The starting design was a 116-residue nanobody (VHH) modelled against a DUF4280 domain-containing protein from Streptomycetaceae.

Target: MPLVLAEGAIMQCSHGGQCKLAPGNTAVTVSGKGVLTIGAEAPFTFGSAAAPVPGMIAPCTAMTPGGTPQPCTTTPALPDGLATKLVVGGKPVLLATAHGATASGTGVGTWQITDPGQTFLEAI

Starting design: QLQLVESGGGLVQAGGSMRLSCAASGSTSGYFRGWHRQAPGKQRELVAAINGPVTIYDDSVKGRFTISRDNTKNTVYLQMNSLKVEDTAVYYCARSDLIDDEPDYWGQGTQVTVSS

Predicted starting complex, target first:
């Protein structure tokens, strides 16, 4: 069973961008951190070195053909990244398997979860 | 065979506090333990549950109720503060395997009555 995402989970785009996801829903917490539900992952725009965003760990390096930074913007998680049996606040919970597409200055990319933010709670 | 025994219910005025206790007579390691409540004419609903680092609260009690446990006594506590008349119900201690599973063990229940 995959791990549930909690506040502070790390999302990464295919251009090296990394960010922490927040806020979690505190109706369910793991070590005081609320679980993440669909909508925490998208829409989200990664930051660049020149224009950082809240929660940024590493910049997205995507650029237009003209060399202007245009970092990735995410689309919603694909269904295999969502819990089918765990709904919090009326929304499916996000899992460590969450992934999807991005759009950027370089065209279509991907995003994925590199750290679920907790190591105890699993779901399907 | 696990037995769950609730204690601490009774009558309290609105705005008051009460603590429920649930002692378990068998292994509860790795299980969710907590309380459900049933008001007259309503379905039984989850109030709060705990399993290791995981806590769950119904939105109607969050910020007013606190679930905790004492592993040395194999006991789970529900501290209920700022009680409202709407909190009047029979409170059942329960155990479940998964966060969204139907409980597999229930206590006998304890009446909590909040008067205005």
């Amino acid at each position: 069973m995959p791990l549930v995402l909690a506040e502070g989970a790390i999302m990464q785009c295919s251009h090296g961008g990394q960010c922490k996801l927040a806020p979690g829903n505190t109706a369910v917490t793991v070590s005081g951190k609320g679980v993440l539900t669909i909508g925490a992952e998208a829409p989200f725009t990664f930051g660049s070195a020149a224009a950082p965003v809240p929660g940024m760990i590493a910049p997205c390096t995507a650029m237009t053909p003209g060399g202007t930074p245009q970092p990735c913007t995410t689309t919603p998680a694909l269904p295999d990244g969502l819990a089918t049996k765990l709904v919090v606040g009326g929304k499916p919970v996000l899992l460590a398997t969450a992934h999807g597409a991005t759009a950027s200055g370089t065209g279509v990319g991907t995003w994925q979860i590199t750290d679920p933010g907790q190591t105890f709670l699993e779901a399907i | 065979q696990l037995q769950l025994v609730e204690s601490g219910g009774g009558l309290v005025q609105a705005g008051g506090s009460m603590r429920l206790s649930c002692a378990a007579s068998g292994s509860t390691s790795g299980y969710f333990r907590g309380w459900h409540r049933q008001a007259p004419g309503k379905q039984r609903e989850l109030v709060a549950a705990i399993n290791g680092p995981v806590t769950i609260y119904d939105d109607s009690v969050k910020g007013r109720f606190t679930i905790s446990r004492d592993n040395t006594k194999n006991t789970v506590y529900l501290q209920m503060n700022s009680l409202k008349v709407e909190d009047t119900a029979v409170y059942y201690c329960a155990r479940s395997d998964l966060i969204d599973d139907e409980p597999d063990y229930w206590g006998q229940g304890t009446q909590v009555t909040v008067s205005s």

All structures and outcomes described here were predicted, and none was measured. Residues are numbered sequentially along each chain, not by an antibody scheme.

The binder's CDR2 lay alongside a target strand, with Pro53, Thr55 and Tyr57 forming backbone hydrogen bonds to target Ser31, Thr29 and Ala27, respectively. Binder Asn51, Pro53, Val54 and Ile56 covered a hydrophobic patch comprising target Val28, Val30, Phe120 and Leu121. In CDR3, Ile99 met target Val28 and Leu86, and Asp100 met target Lys85. Framework Lys62 hydrogen-bonded to target Thr26.

## Design 1

Phe32Ser + Thr55Ile changed a CDR1 residue grazing target Leu121 and the threonine bonded to target Thr29. The mutant was classified as strongly affinity-reducing in the prediction. No reliable pose emerged, leaving the cause unresolved.

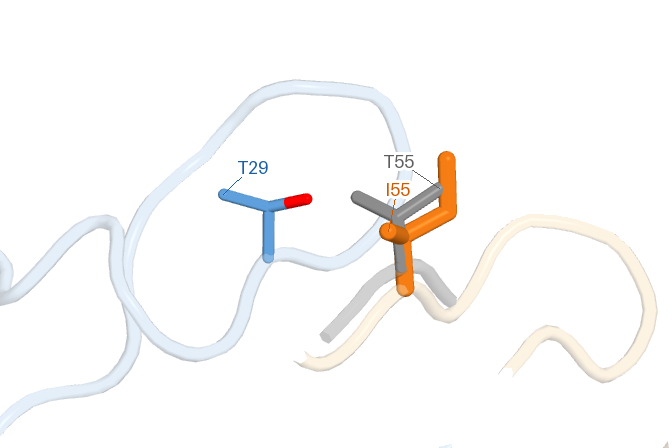
Thr55Ile beside target Thr29, with the old side chain gray, the new one orange and the target blue. Each close-up shows one of several predicted models, with close polar atoms joined by dashes; a bond that most other predictions lack is treated as absent in the text.

## Design 2

Phe32Trp + Asn51Tyr enlarged residues that brushed target Leu121 and rested on target Phe120, respectively. This binder was a far weaker predicted hit than the baseline and could not be placed reliably. The larger rings may have crowded the patch.

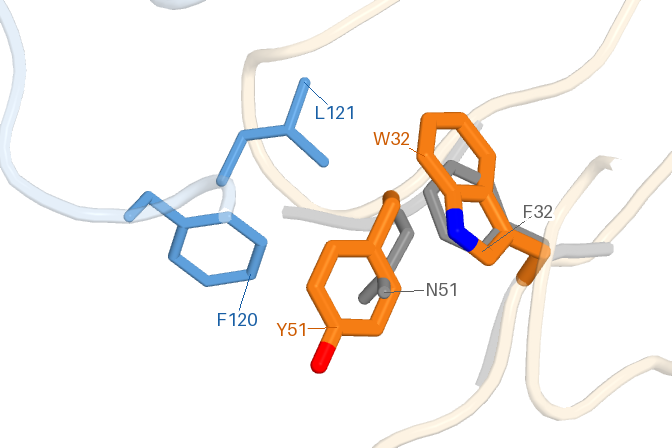
Asn51Tyr + Phe32Trp overlaid on the baseline pose, near target Phe120 and Leu121.

## Design 3

Thr55Ile + Ile56Val altered the partners of target Thr29 and Val28. The pair improved predicted binding and became the baseline. Ile55 kept the backbone bond to target Thr29 without threonine's additional hydrogen bond, and Val56 still covered target Val28. Both are β-branched, which suits a strand, but the contacts did not explain the gain.

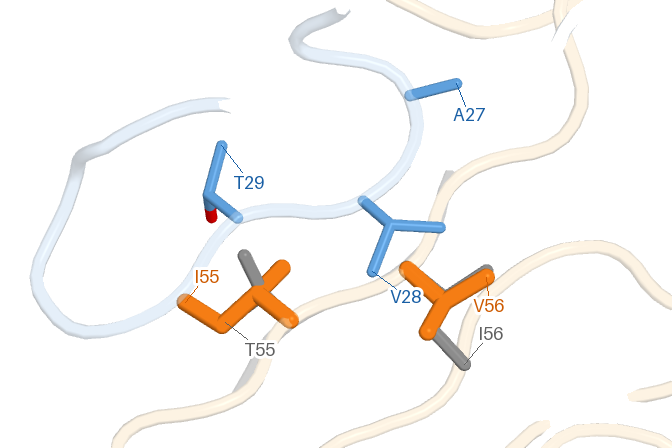
Thr55Ile + Ile56Val alongside target Ala27, Val28 and Thr29.

## Design 4

Tyr57Val + Asp100Met replaced the backbone partner of target Ala27 and an aspartate now only skimming target Lys85 and Leu86. The variant's modelled hold was much stronger, and both mutations were carried forward. Val57 retained the backbone bond, while Met100 settled against target Leu86. Added hydrophobic contact and valine's strand preference could each have contributed.

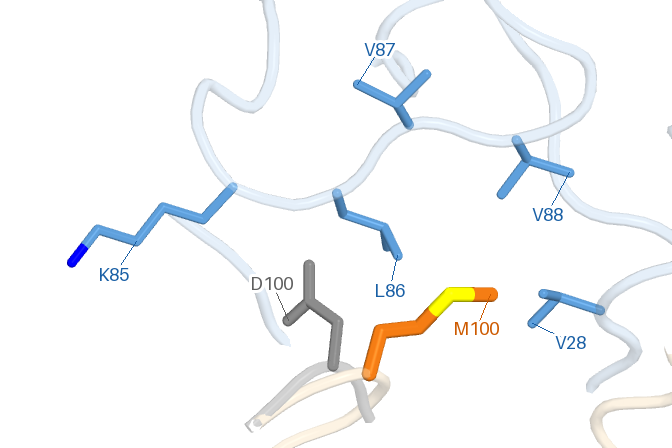
Asp100Met near target Val28, Lys85 and Leu86.

## Design 5

Val54Leu + Val57Leu lengthened the valine seated on target Val30, Phe120 and Leu121, and the one paired with target Ala27. Predicted binding dropped sharply, with no dependable pose. Leucine may have fitted the patch poorly or supported the strand less well.

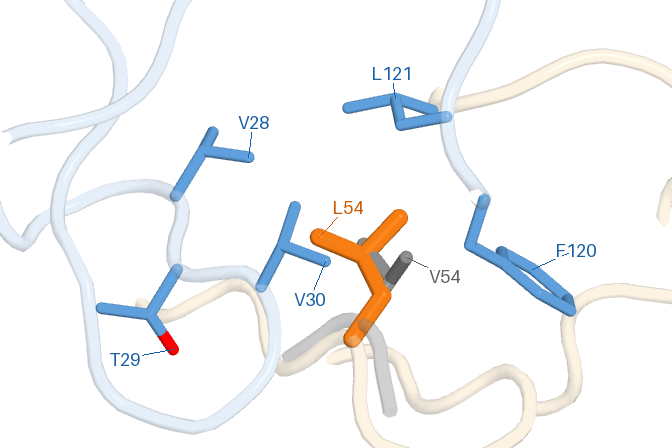
Val54Leu overlaid on the baseline pose, among target Val30, Phe120 and Leu121.

## Design 6

Pro53Leu + Leu98Asp changed the proline lying against target Val30, Ser31 and Phe120, and a leucine grazing target Met1. The prediction put binding far down, and the binder's placement was uncertain. Losing proline's rigidity or adding a charge could have been responsible.

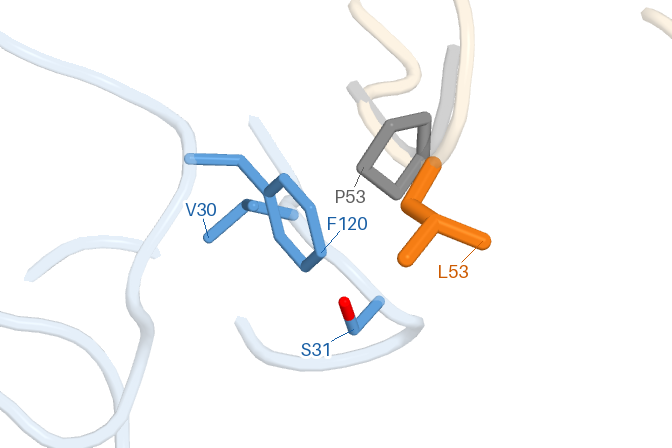
Pro53Leu beside target Val30, Ser31 and Phe120.

## Design 7

Pro53Val + Val56Ile replaced the same proline and enlarged the residue on target Val28. The computed classification was strongly affinity-reducing. No clear pose formed, possibly because valine cannot constrain the backbone as proline does.

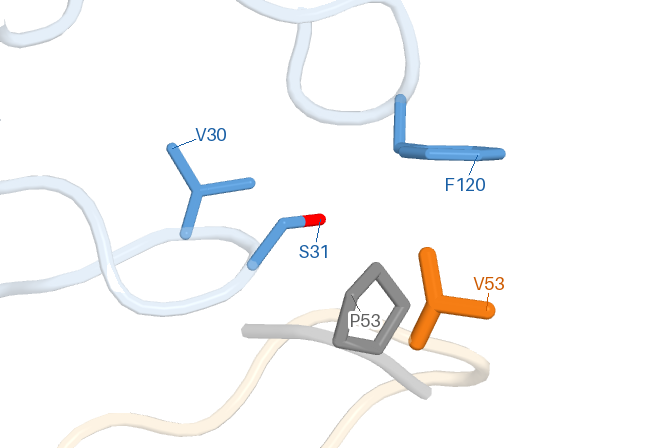
Pro53Val beside target Val30, Ser31 and Phe120.

## Design 8

Ile55Phe + Val57Ile altered the backbone partners of target Thr29 and Ala27. The result was a much weaker predicted hit than the baseline. Both backbone bonds persisted and Phe55 leaned on target Thr29, but binder Pro53 lost contact with target Val30. The aromatic ring may have shifted CDR2.

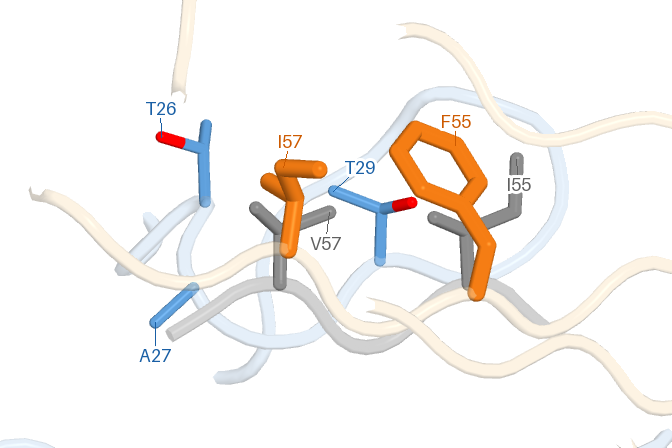
Ile55Phe + Val57Ile alongside target Thr26, Ala27 and Thr29.

## Design 9

Val54Trp + Ile99Met changed the valine on target Val30, Phe120 and Leu121, and the isoleucine on target Val28, Leu86 and Leu121. Together they greatly weakened predicted binding and left no trustworthy pose. Tryptophan was probably too large for valine's site, although the methionine may also have mattered.

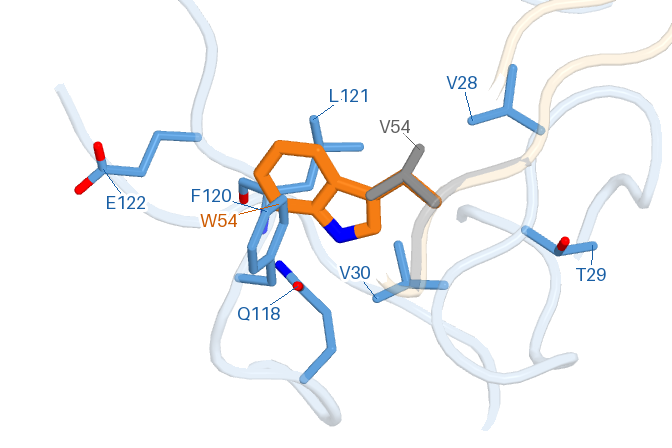
Val54Trp overlaid on the baseline pose, among target Val30, Phe120 and Leu121.

## Design 10

Val56Ile + Met100Thr altered the residues touching target Val28 and Leu86. In this variant, the modelled hold was weaker. Ile56 still met target Val28, and Thr100 contacted target Lys85 and Leu86. With contacts preserved, the cause was unclear, though polar threonine may suit that leucine less well.

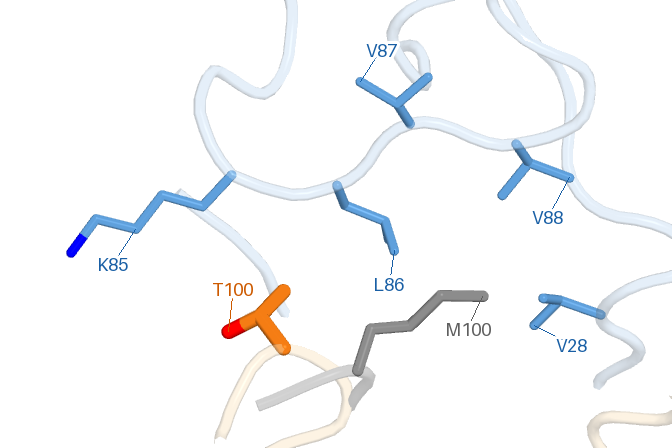
Met100Thr near target Val28, Lys85 and Leu86.

## Design 11

Pro53Ile + Met100Phe replaced the proline on target Val30, Ser31 and Phe120, and the methionine on target Leu86. Binding fell steeply in the model, and no pose was convincing. The earlier substitutions at position 53 made proline loss the likelier cause.

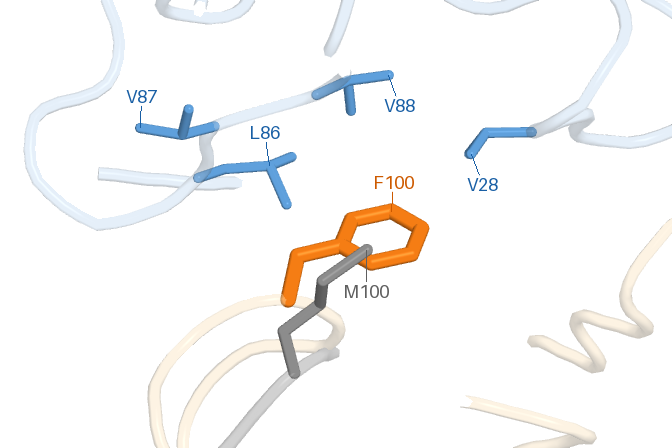
Met100Phe near target Val28, Leu86, Val87 and Val88.

## Design 12

Val54Tyr + Ile55Leu changed the valine in the target's Phe120 patch and the backbone partner of target Thr29. The computed call was that binding went far down. No reliable complex emerged, again suggesting limited room at binder position 54.

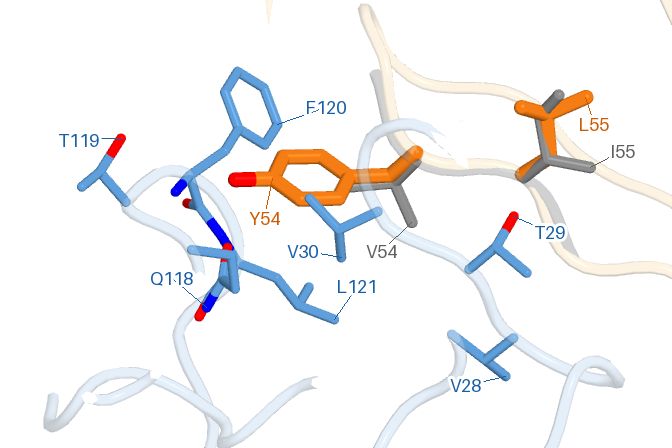
Val54Tyr + Ile55Leu overlaid on the baseline pose, near target Thr29, Val30 and Phe120.

## Design 13

Val56Ile + Ile99Thr altered the valine on target Val28 and the isoleucine spanning target Val28, Leu86 and Leu121. The mutant was predicted to be affinity-reducing. Ile56 kept its contact, whereas Thr99 made no lasting one, suggesting that a smaller, polar residue could not bridge these hydrophobic side chains.

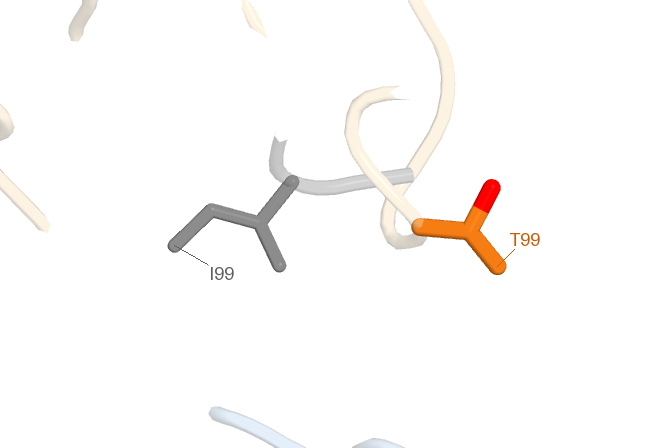
Ile99Thr, with the baseline binder overlaid on the new pose and no target residue close enough to draw.

## Design 14

Ile55Ser + Met100Trp changed the partners of target Thr29 and Leu86. This binder was a comparable predicted hit, and the baseline stayed. Ser55 kept the backbone bond, and Trp100 reached target Met1, Lys85, Leu86 and Ala123. However, binder Lys62 lost its hydrogen bond to target Thr26 and binder Ile99 left target Val28, so gains and losses may have cancelled.

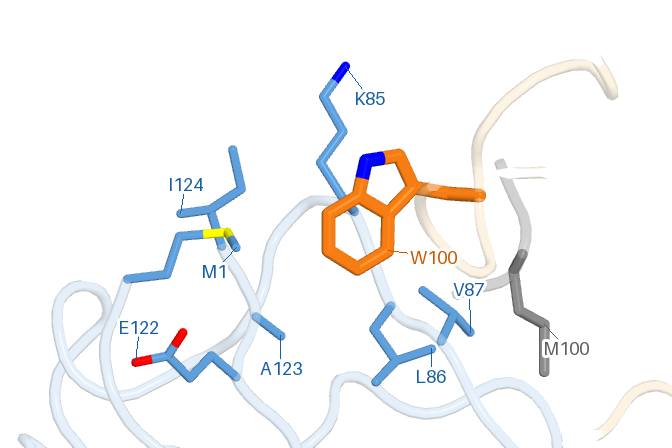
Met100Trp among target Met1, Lys85, Leu86 and Ala123.

## Design 15

Leu98Gly + Ile99Asn replaced the leucine brushing target Met1 and the isoleucine on target Val28, Leu86 and Leu121. The pair severely weakened predicted binding. Neither new residue engaged the target consistently, and binder Met100 lost target Leu86. CDR3 had apparently lost its hydrophobic anchor.

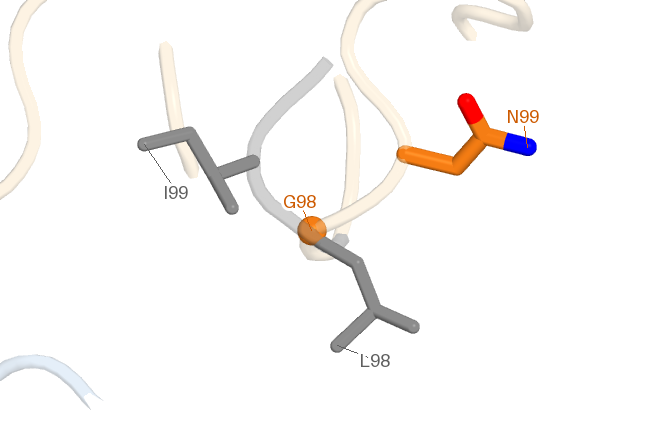
Leu98Gly + Ile99Asn, with the baseline binder overlaid on the new pose and no target residue close enough to draw.

## Design 16

Pro53Tyr + Ile55Tyr put aromatic rings on the backbone partners of target Ser31 and Thr29. The variant's expected hold was far weaker, and its pose was unresolved. Proline loss and added bulk may both have disturbed the strand pairing.

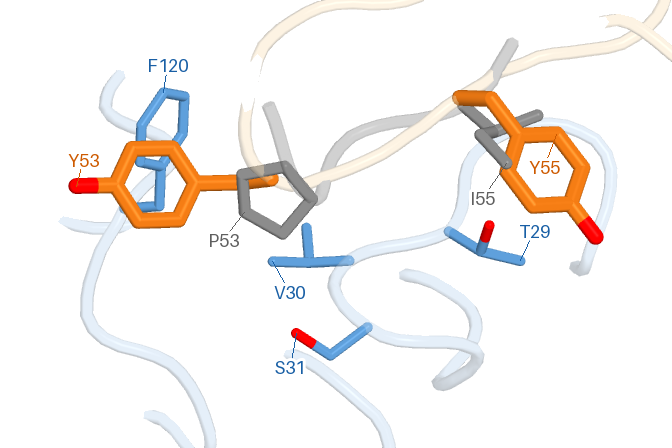
Pro53Tyr + Ile55Tyr overlaid on the baseline pose, near target Thr29, Val30, Ser31 and Phe120.

## Design 17

Pro53Leu + Ile55Ser changed the same partners of target Ser31 and Thr29. Modelled binding dropped sharply, without a dependable pose. Because Ser55 had been tolerated in design 14, the proline mutation was the more probable cause.

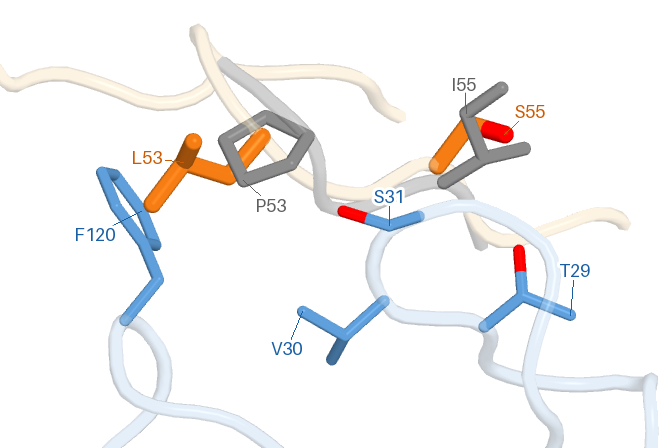
Pro53Leu + Ile55Ser overlaid on the baseline pose, near target Thr29, Val30, Ser31 and Phe120.

## Design 18

Val57Ile + Leu98Arg altered the backbone partner of target Ala27 and the leucine grazing target Met1. The prediction put binding up, and this design became the baseline. Ile57 kept its bond and added packing against target Ala27, and Arg98 lay against target Met1, although binder Met100 lost target Leu86. The longer reach of either side chain may have helped.

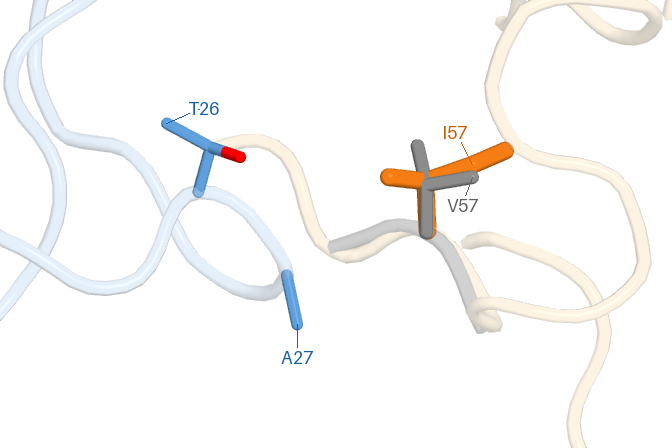
Val57Ile beside target Thr26 and Ala27.

## Design 19

Pro53Gly + Ile57Tyr replaced the proline on target Val30, Ser31 and Phe120, and the isoleucine on target Ala27. The predicted classification was strongly affinity-reducing, with no reliable placement. Tyr57 had paired with the target in the starting design, so glycine's flexibility and missing side chain were the likelier problem.

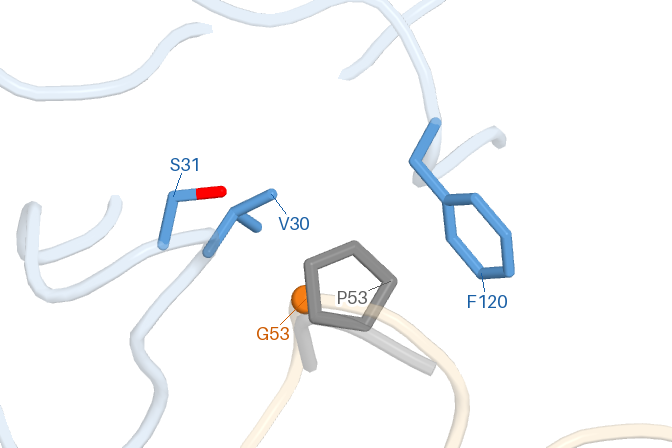
Pro53Gly overlaid on the baseline pose, beside target Val30, Ser31 and Phe120.

## Final design and target preferences

Design 18 ranked best, with far better predicted binding than the start and a confidently modelled interface. It carried Thr55Ile + Ile56Val + Tyr57Ile + Leu98Arg + Asp100Met.

Final design: QLQLVESGGGLVQAGGSMRLSCAASGSTSGYFRGWHRQAPGKQRELVAAINGPVIVIDDSVKGRFTISRDNTKNTVYLQMNSLKVEDTAVYYCARSDRIMDEPDYWGQGTQVTVSS

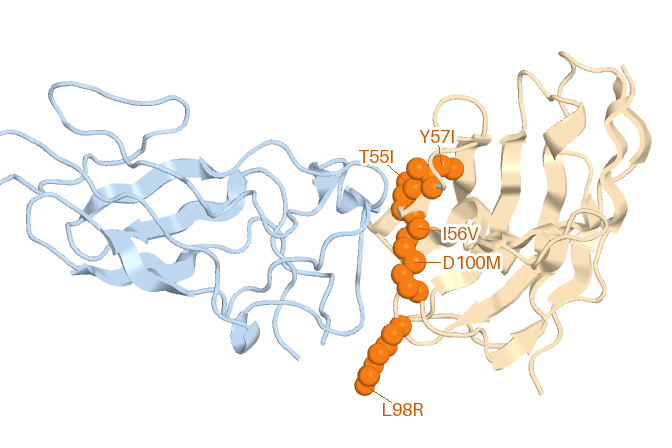
The final complex, with the target pale blue, the binder pale orange and side chains differing from the start as orange spheres.

The predictions favored a binder whose CDR2 backbone pairs with target Ala27, Thr29 and Ser31 while compact side chains cover the adjoining hydrophobic patch. Binder Pro53 and Val54 appeared central against target Val30 and Phe120. Every design that replaced the proline or enlarged the valine fared far worse, although each carried a second mutation. At binder positions 55 to 57, β-branched isoleucine, valine and isoleucine were preferred, with serine tolerated at 55 in one pairing.

In CDR3, the predictions favored hydrophobic Ile99 against target Val28, Leu86 and Leu121. Less certainly, they favored arginine at binder position 98 and a large, mostly nonpolar residue at 100. They argued against replacing Pro53, adding bulk at 54, placing aromatic rings at 55 or putting small polar residues at 99.